# Fitting a nanobody to a helix and its neighboring loops

How can one binder surface suit an aromatic ring, flexible charged side chains and exposed backbone at once? Nonpolar groups favor burial, while polar groups need new partners when they give up water. This site poses that problem on an archaeal methylated-DNA-[protein]-cysteine S-methyltransferase DNA binding domain-containing protein.

Target sequence: MYKITTEDERKLAKLGAYQQAILRLLAEVPKGKVTTYGDLAKELSKRDTNWSPFASRAVGTTMRNNPCGPQIPCHRVIKSDGTVGNFRGGAKGAVEEKIAMLKDEGVTVRRGKIDLMDFRHKFKK

The binder is a nanobody of 115 residues, starting from this sequence: QLQLVESGGGLVQAGGSMRLSCAASRNIIDYFMGWHRQAPGKQRELVAKIEGDDPGYADSVKGRFTISRDNTKNTVYLQMNSLKVEDTAVYYCAALGEQTDHVYWGQGTQVTVSS

Structure prediction before any mutation:
């Protein structure tokens, strides 16, 4: 689990409350694990009843605009069907870079898919 | 695959009550269900959600609105009491499976609160 630094706090403070909450939760996802856009939205909703579990698109926007990457690990966020999804707004070569980062962390990626039974992070209650 | 149809909207006087229904085309027992609304010129916002039997509400509607579900009828309800002009919006039903990030939306039902 990544420990948020004073410099990270400075960058996060410029974001809206929801974006900060998403990125702090994402910091809990360790090397060698992944999460999904929907899992982040659902987990935040469980922790705070004002947050919508239906906001996976807003999670995606937050990932594209992450000012603390890669330390706050937006590359560990994938689609719920196990596909890796976009990275850095779909920039050329970005998906390949995301896959390489995941593989370096010990995540198995086969034809752009990850077995969520093996690699999905379980958030603490 | 999952279709949601809202009903029960219309015109109501401020201070009045209205009940919205959302009929699902199939079993919703494993779905997170909720209501959102969108007023003219505003972003769609969460109104109420229900996770299993655990309801949650936006601060602006707490104490006035009640979400409930009847899994045997594949239906979700929003009871709206003490309505204000500010509650005027199109109300949308939403469904999200526990193991997916795909959200199903209904077409919406208009609620207009007149003073």
């Amino acid at each position: 689990m990544y420990k948020i630094t004073t410099e990270d706090e400075r960058k996060l403070a410029k974001l809206g409350a929801y974006q900060q909450a998403i990125l702090r939760l994402l910091a809990e996802v360790p090397k060698g694990k992944v999460t999904t856009y929907g899992d982040l939205a659902k987990e935040l909703s469980k922790r705070d009843t004002n947050w919508s579990p239906f906001a996976s698109r807003a999670v995606g926007t937050t990932m594209r605009n992450n000012p603390c990457g890669p330390q706050i690990p937006c590359h560990r966020v994938i689609k719920s069907d196990g596909t890796v999804g976009n990275f850095r707004g779909g920039a050329k070569g970005a998906v390949e870079e995301k896959i390489a980062m995941l593989k370096d962390e010990g995540v198995t990626v086969r034809r752009g898919k990850i077995d969520l039974m093996d690699f999905r992070h379980k958030f603490k209650k | 695959q999952l279709q949601l149809v809202e009903s029960g909207g219309g015109l109501v006087q401020a201070g009045g009550s209205m009940r919205l229904s959302c009929a699902a085309s199939r079993n919703i027992i494993d779905y997170f269900m909720g209501w959102h609304r969108q007023a003219p010129g505003k972003q769609r916002e969460l109104v109420a959600k229900i996770e299993g039997d655990d309801p949650g509400y936006a601060d602006s509607v707490k104490g006035r609105f009640t979400i409930s579900r009847d899994n045997t009828k594949n239906t979700v309800y929003l009871q709206m009491n003490s309505l204000k002009v500010e509650d005027t919006a199109v109300y949308y039903c939403a469904a999200l499976g526990e193991q997916t990030d795909h959200v199903y939306w209904g077409q919406g039902t208009q609620v207009t609160v007149s003073s």

All structures and outcomes here are computed from models of the interface, not measured. Numbering is sequential along each chain and follows no antibody scheme. Each trial makes one mutation in the working design, the best so far, and is compared with it.

## CDR2 and CDR1

Trial 1. What happens when the binder changes from Y to E at position 57, in CDR2?

Prediction: Predicted binding is essentially unchanged, and Y57 stays. The tyrosine only grazes target T49 and N50, and glutamate finds no lasting contact. Binder K49 gains a hydrogen bond to the backbone of target D48, without evident benefit. Side chain 57 seems too peripheral to matter much.

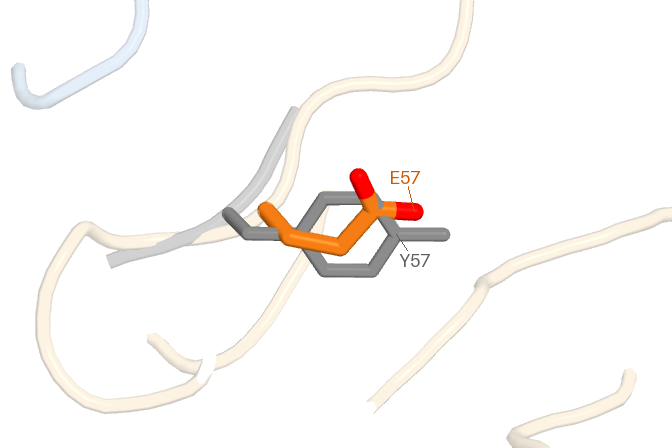
Y to E at position 57, with the old side chain gray and the new one orange; target residues, blue in close-ups, are too distant to appear here. In every panel, a dashed line is a polar contact in that particular model; the text follows the consensus of the predictions, so the two can differ.

Trial 2. How does F to W at position 32, in CDR1, affect the binder?

Prediction: Predicted affinity is much higher, and W32 enters the working design. Phenylalanine rests against target K42, P53 and F54, and tryptophan keeps these contacts while reaching K46. Binder W105 also settles against target F54, although binder K49 loses its packing with T49 and binder T100 its backbone hydrogen bond to K42. The larger ring plausibly covers more nonpolar surface, including the lysines' carbon chains.

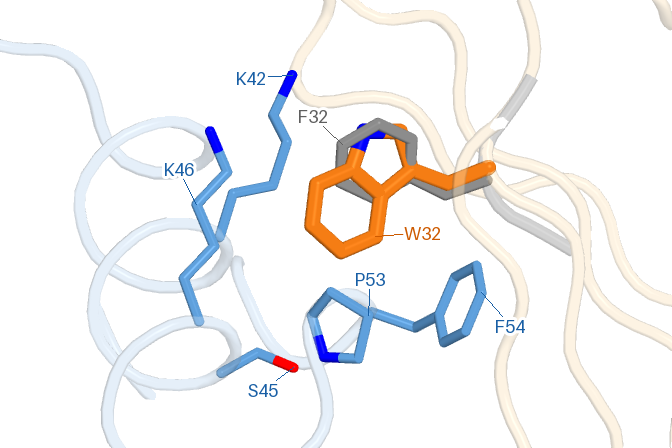
F to W at position 32, beside target K42, S45, K46, P53 and F54.

Trial 3. What follows from Y to T at position 57?

Prediction: The binder is about as likely to bind, by the model, so Y57 remains. Tyrosine and threonine both merely brush target T49. As with glutamate, a very different side chain makes little difference, which suggests that the ring contributes little.

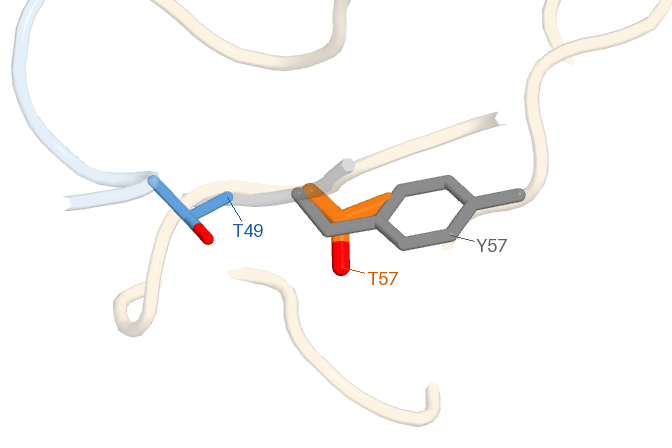
Y to T at position 57, near target T49.

## CDR3 and CDR1 around target K42 and F54

Trial 4. What is the effect of T to S at position 100, in CDR3?

Prediction: The mutation is expected to help, and S100 is carried forward. Threonine lies lightly against target S80, while serine makes similarly faint contact with G38, K42 and S80. Binder K49 regains its packing with target T49. Dropping a methyl group while keeping the hydroxyl may ease the loop's fit, but such light contacts do not clearly explain the gain.

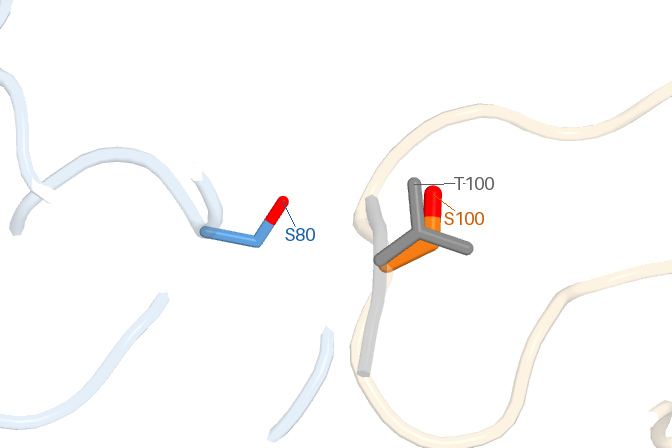
T to S at position 100, near target S80.

Trial 5. How does the design fare with S to L at position 100?

Prediction: Predicted binding is sharply reduced, so S100 stays. Leucine presses against target G38 and K42, which serine only skims. However, binder L96 loses its packing with K42, binder G97 its backbone hydrogen bond to that lysine, and binder K49 its packing with target T49. The added bulk seems to make contact at its neighbors' expense.

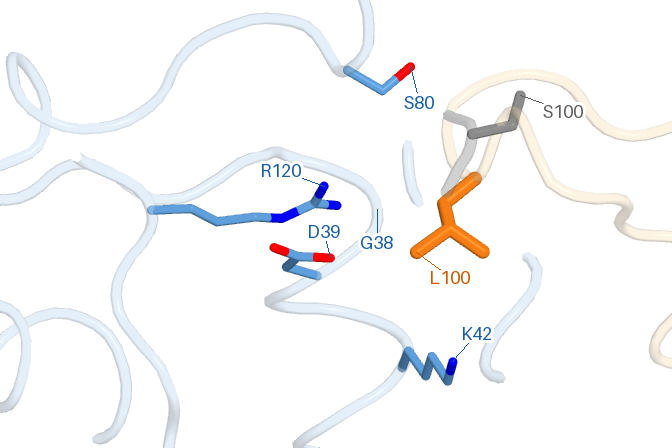
S to L at position 100, among target G38, D39, K42, S80 and R120.

Trial 6. What does W to Y at position 32 do?

Prediction: The mutation is computed to be strongly unfavorable, and W32 is kept. Tyrosine still meets target K42 and F54 but gives up K46 and P53. An aromatic ring alone appears insufficient, and the breadth of tryptophan's fused rings may be what suits this patch.

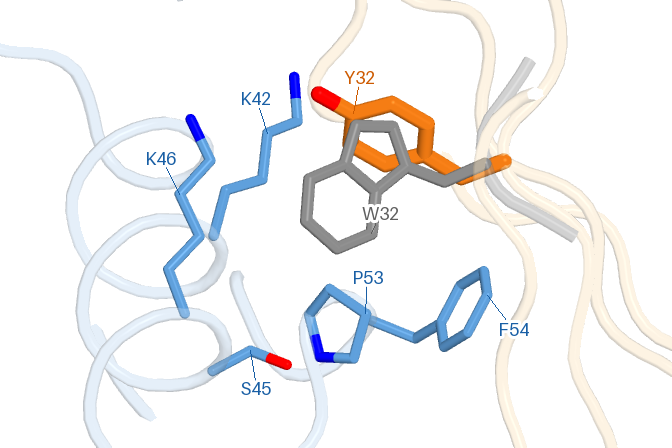
W to Y at position 32, beside target K42, S45, K46, P53 and F54.

Trial 7. What comes of D to G at position 101, in CDR3?

Prediction: The variant is far less likely to bind, by the model, and D101 stays. Aspartate hydrogen-bonds to the backbone of target G38 and S80 and to the S80 side chain, against which it also sits. Its own backbone bonds to target S56 and S80. The glycine variant cannot be placed reliably, so its contacts are unknown. Removing a polar anchor and loosening the loop are both plausible causes.

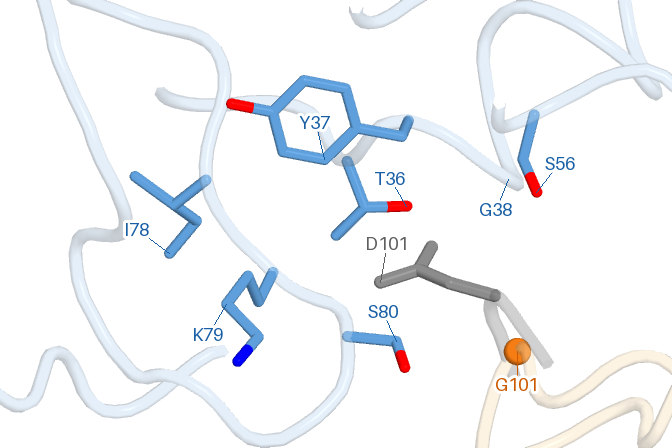
D to G at position 101, with the variant laid onto the earlier design's pose near target Y37, G38, S56, K79 and S80.

Trial 8. How does the binder respond to W to I at position 32?

Prediction: Predicted affinity is lower, and the working design keeps W32. Of tryptophan's target partners, isoleucine retains only K42. Binder K49 also stops packing against target T49, and binder G97 loses its backbone hydrogen bond to K42. A compact, branched side chain probably cannot span the patch, although it costs less than tyrosine, a difference the contacts leave unexplained.

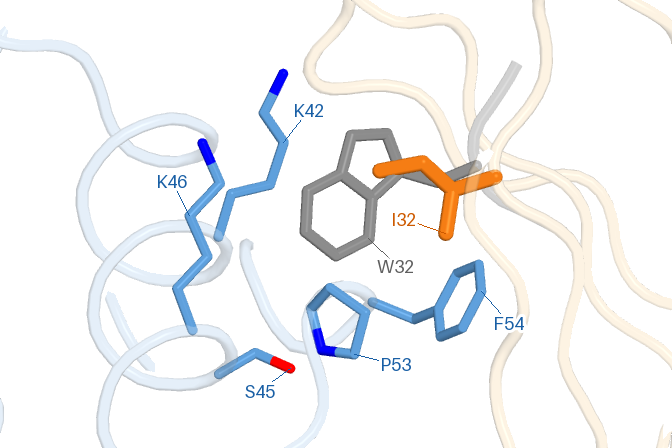
W to I at position 32, beside target K42, S45, K46, P53 and F54.

Trial 9. What happens with G to K at position 34, in CDR1?

Prediction: The mutation is expected to hurt badly, so G34 remains. Glycine just grazes target F54, and the lysine variant yields no trustworthy pose. One reasonable inference is that the absence of a side chain leaves room for the target's ring, where a long, charged residue would intrude.

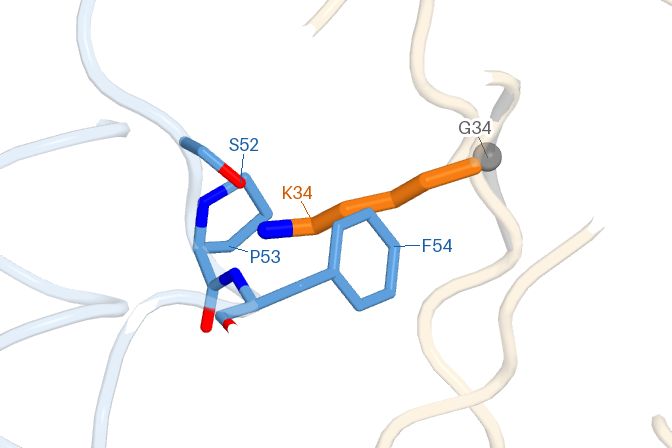
G to K at position 34, with the variant laid onto the earlier design's pose near target S52, P53 and F54.

Trial 10. What is the result of D to Q at position 101?

Prediction: Predicted binding is greatly reduced, and D101 is retained. Glutamine keeps the backbone hydrogen bond to target S56 but loses aspartate's contacts with G38 and S80. Packing also lapses between binder K49 and target T49, and between binder W105 and target F54. A short carboxylate suits backbone NH groups and a serine hydroxyl, and the longer, neutral amide probably matches neither its geometry nor its charge.

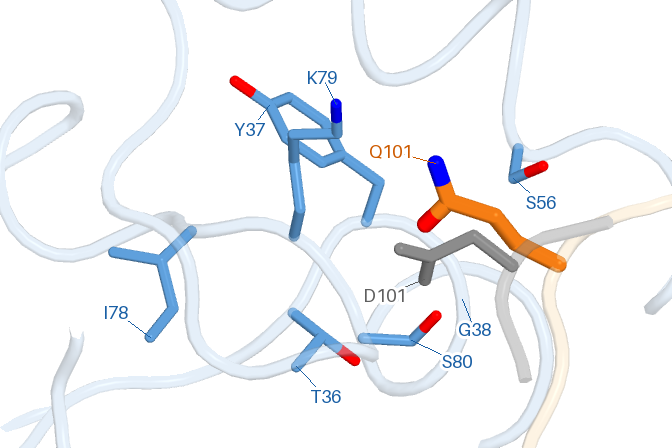
D to Q at position 101, among target T36, Y37, G38, S56, I78, K79 and S80.

Trial 11. How does G to S at position 97, in CDR3, affect the design?

Prediction: The mutation is computed to be unfavorable, and G97 stays. Either residue hydrogen-bonds to target K42 through its backbone, so the contacts do not account for the loss. Glycine may permit a loop shape that serine adopts less easily.

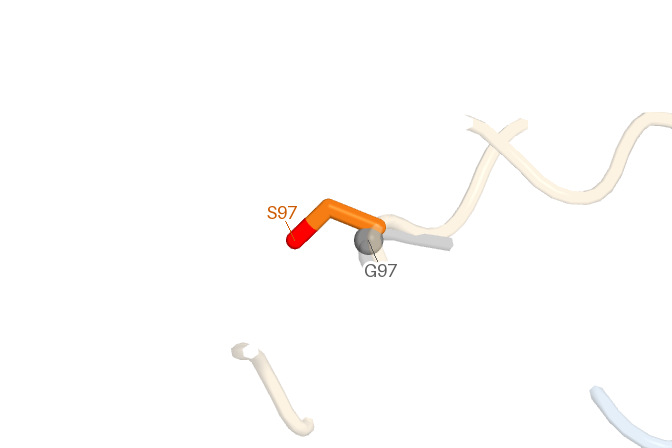
G to S at position 97, with no target residue near enough to be drawn.

## CDR2 beside target S45

Trial 12. What follows from K to I at position 49, in CDR2?

Prediction: Predicted affinity is much lower, so K49 is kept. Lysine hydrogen-bonds to the side chain and backbone of target S45 and lies against T49 and P53. Isoleucine touches P53 and F54, but its side chain cannot form those bonds. Binder L46 also loses contact with F54, and binder D101 loses its bond to the backbone of target G38. Nonpolar contact seems a poor substitute for lysine's amino group.

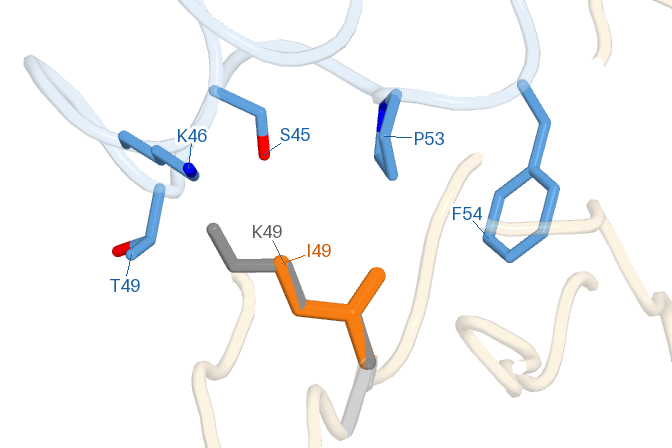
K to I at position 49, near target S45, K46, T49, P53 and F54.

## CDR3 and the surrounding surface

Trial 13. What does S to A at position 100 do?

Prediction: The binder is much less likely to bind, by the model, and S100 stays. In place of serine's light contacts, alanine sits against target G38 and makes a backbone hydrogen bond to S56, while binder K49 loses its packing with target T49. These shifts hardly explain so large a drop. Since alanine adds no bulk, the missing hydroxyl may matter, perhaps for the loop's shape.

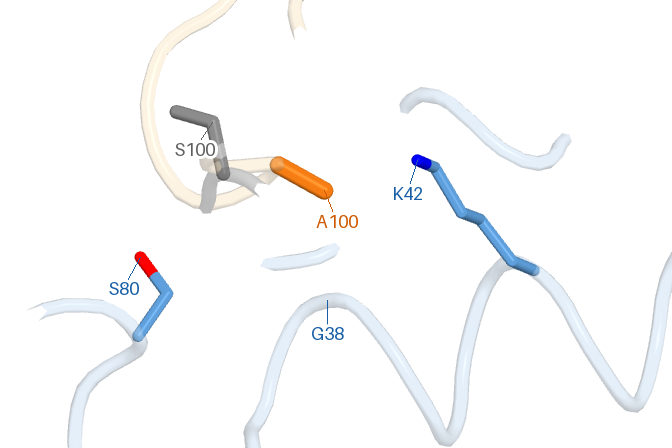
S to A at position 100, near target G38, K42 and S80.

Trial 14. How does the design fare with S to Y at position 100?

Prediction: The mutation is expected to hurt severely, and serine is retained. Serine fits lightly beside target G38, K42 and S80, whereas the tyrosine variant has no dependable placement. Tyrosine has a hydroxyl too, but carries it on a ring that is probably too large here.

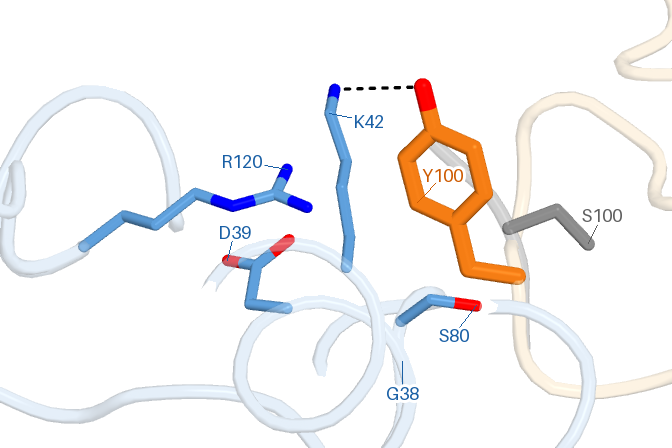
S to Y at position 100, with target G38, D39, K42, S80 and R120.

Trial 15. What is the effect of L to V at position 96, in CDR3?

Prediction: Predicted binding is improved, and V96 joins the working design. Valine rests against target K42 and F54, as leucine does. Further along the loop, binder Q99 gains a backbone hydrogen bond to target R120 and binder D101 gains packing with target Y37 and K79, while binder E98 loses its backbone bond to K42. The shorter side chain may let the rest of CDR3 seat itself better.

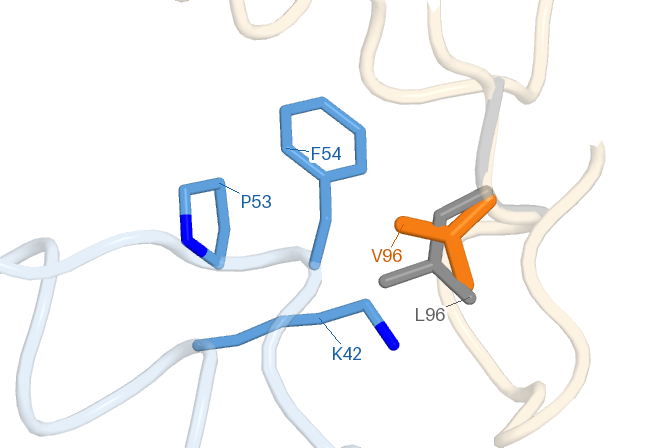
L to V at position 96, beside target K42, P53 and F54.

Trial 16. With V96 in place, what comes of S to T at position 100?

Prediction: Predicted binding is about unchanged, so S100 stays. Both residues make a backbone hydrogen bond to target K42, though with threonine, binder D101 loses its packing with target Y37 and K79. Serine's advantage in trial 4 thus seems to depend on the surrounding loop. Across the variants tried here, a small side chain with a hydroxyl fares best.

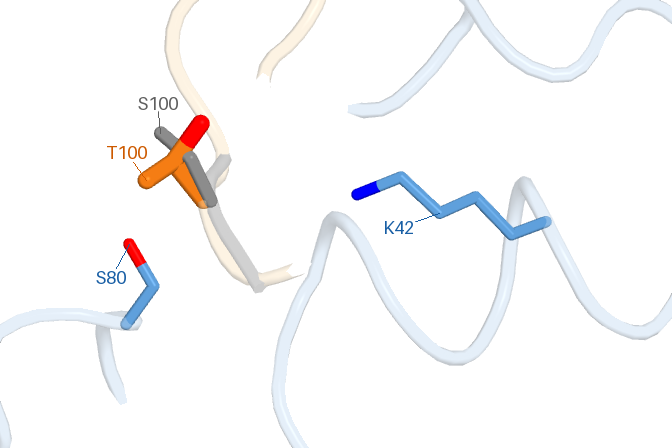
S to T at position 100, near target K42 and S80.

Trial 17. How does the binder respond to W to L at position 32?

Prediction: Predicted affinity is lower, and W32 remains. Leucine holds on to target P53 and F54 but lets go of K42 and K46. Binder E98 recovers its backbone hydrogen bond to K42, which does not make up the difference. Like the other alternatives to tryptophan, leucine appears to cover only part of the patch.

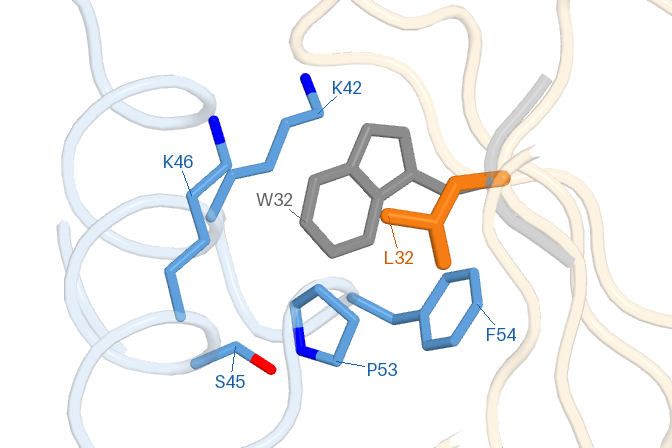
W to L at position 32, beside target K42, S45, K46, P53 and F54.

Trial 18. What happens with A to W at position 94, at the base of CDR3?

Prediction: The mutation is computed to be highly unfavorable, and A94 is kept. Alanine touches target F54, and tryptophan adds P53. Binder K49 gains packing with target S45, and binder E98 a backbone bond to K42. However, binder W32 parts from F54, and target S52 loses both its hydrogen bond with binder H36 and its packing with binder L46. The large ring probably crowds the space that receives the target loop.

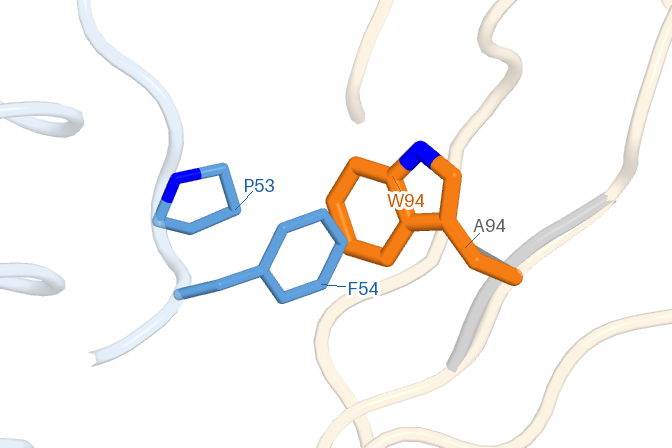
A to W at position 94, with the old binder laid onto the new pose beside target P53 and F54.

## The whole interface

The best design carries F to W at position 32, L to V at position 96 and T to S at position 100. Its predicted affinity is much higher than the starting design's, and its interface is modelled with confidence.

Final sequence: QLQLVESGGGLVQAGGSMRLSCAASRNIIDYWMGWHRQAPGKQRELVAKIEGDDPGYADSVKGRFTISRDNTKNTVYLQMNSLKVEDTAVYYCAAVGEQSDHVYWGQGTQVTVSS

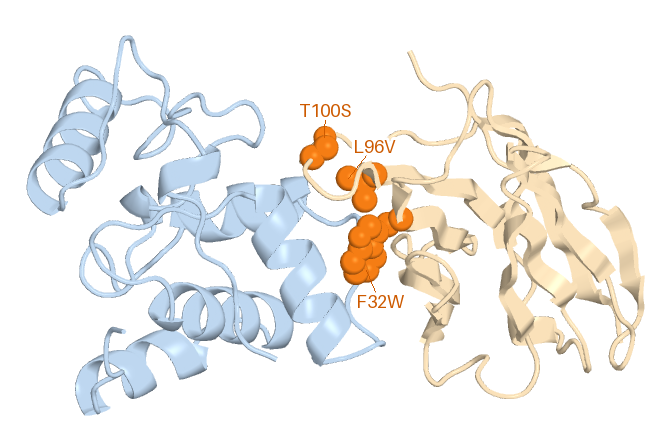
The final complex, with the target pale blue, the binder pale orange and the side chains that differ from the start as orange spheres.

The predictions favor a binder that surrounds target F54 without crowding it. Tryptophan is preferred at binder position 32, where it spans target K42, K46, P53 and F54, along with valine at 96 and the small G34 and A94. Binder H36, L46, V103 and W105 also line this space, though no trial varies them.

Around that core, the predictions favor specific polar groups: lysine at binder position 49 for target S45, and aspartate at 101 for target G38 and S80. In the stretch of CDR3 whose backbone meets target K42, they prefer glycine at 97 and serine at 100, with threonine comparable once V96 is present. Position 57 tolerates both replacements tried. By the model, the things to avoid are a smaller residue at 32, bulk at 34, 94 or 100, loss of the hydroxyl at 100, and removal of the charged hydrogen-bonding groups at 49 and 101.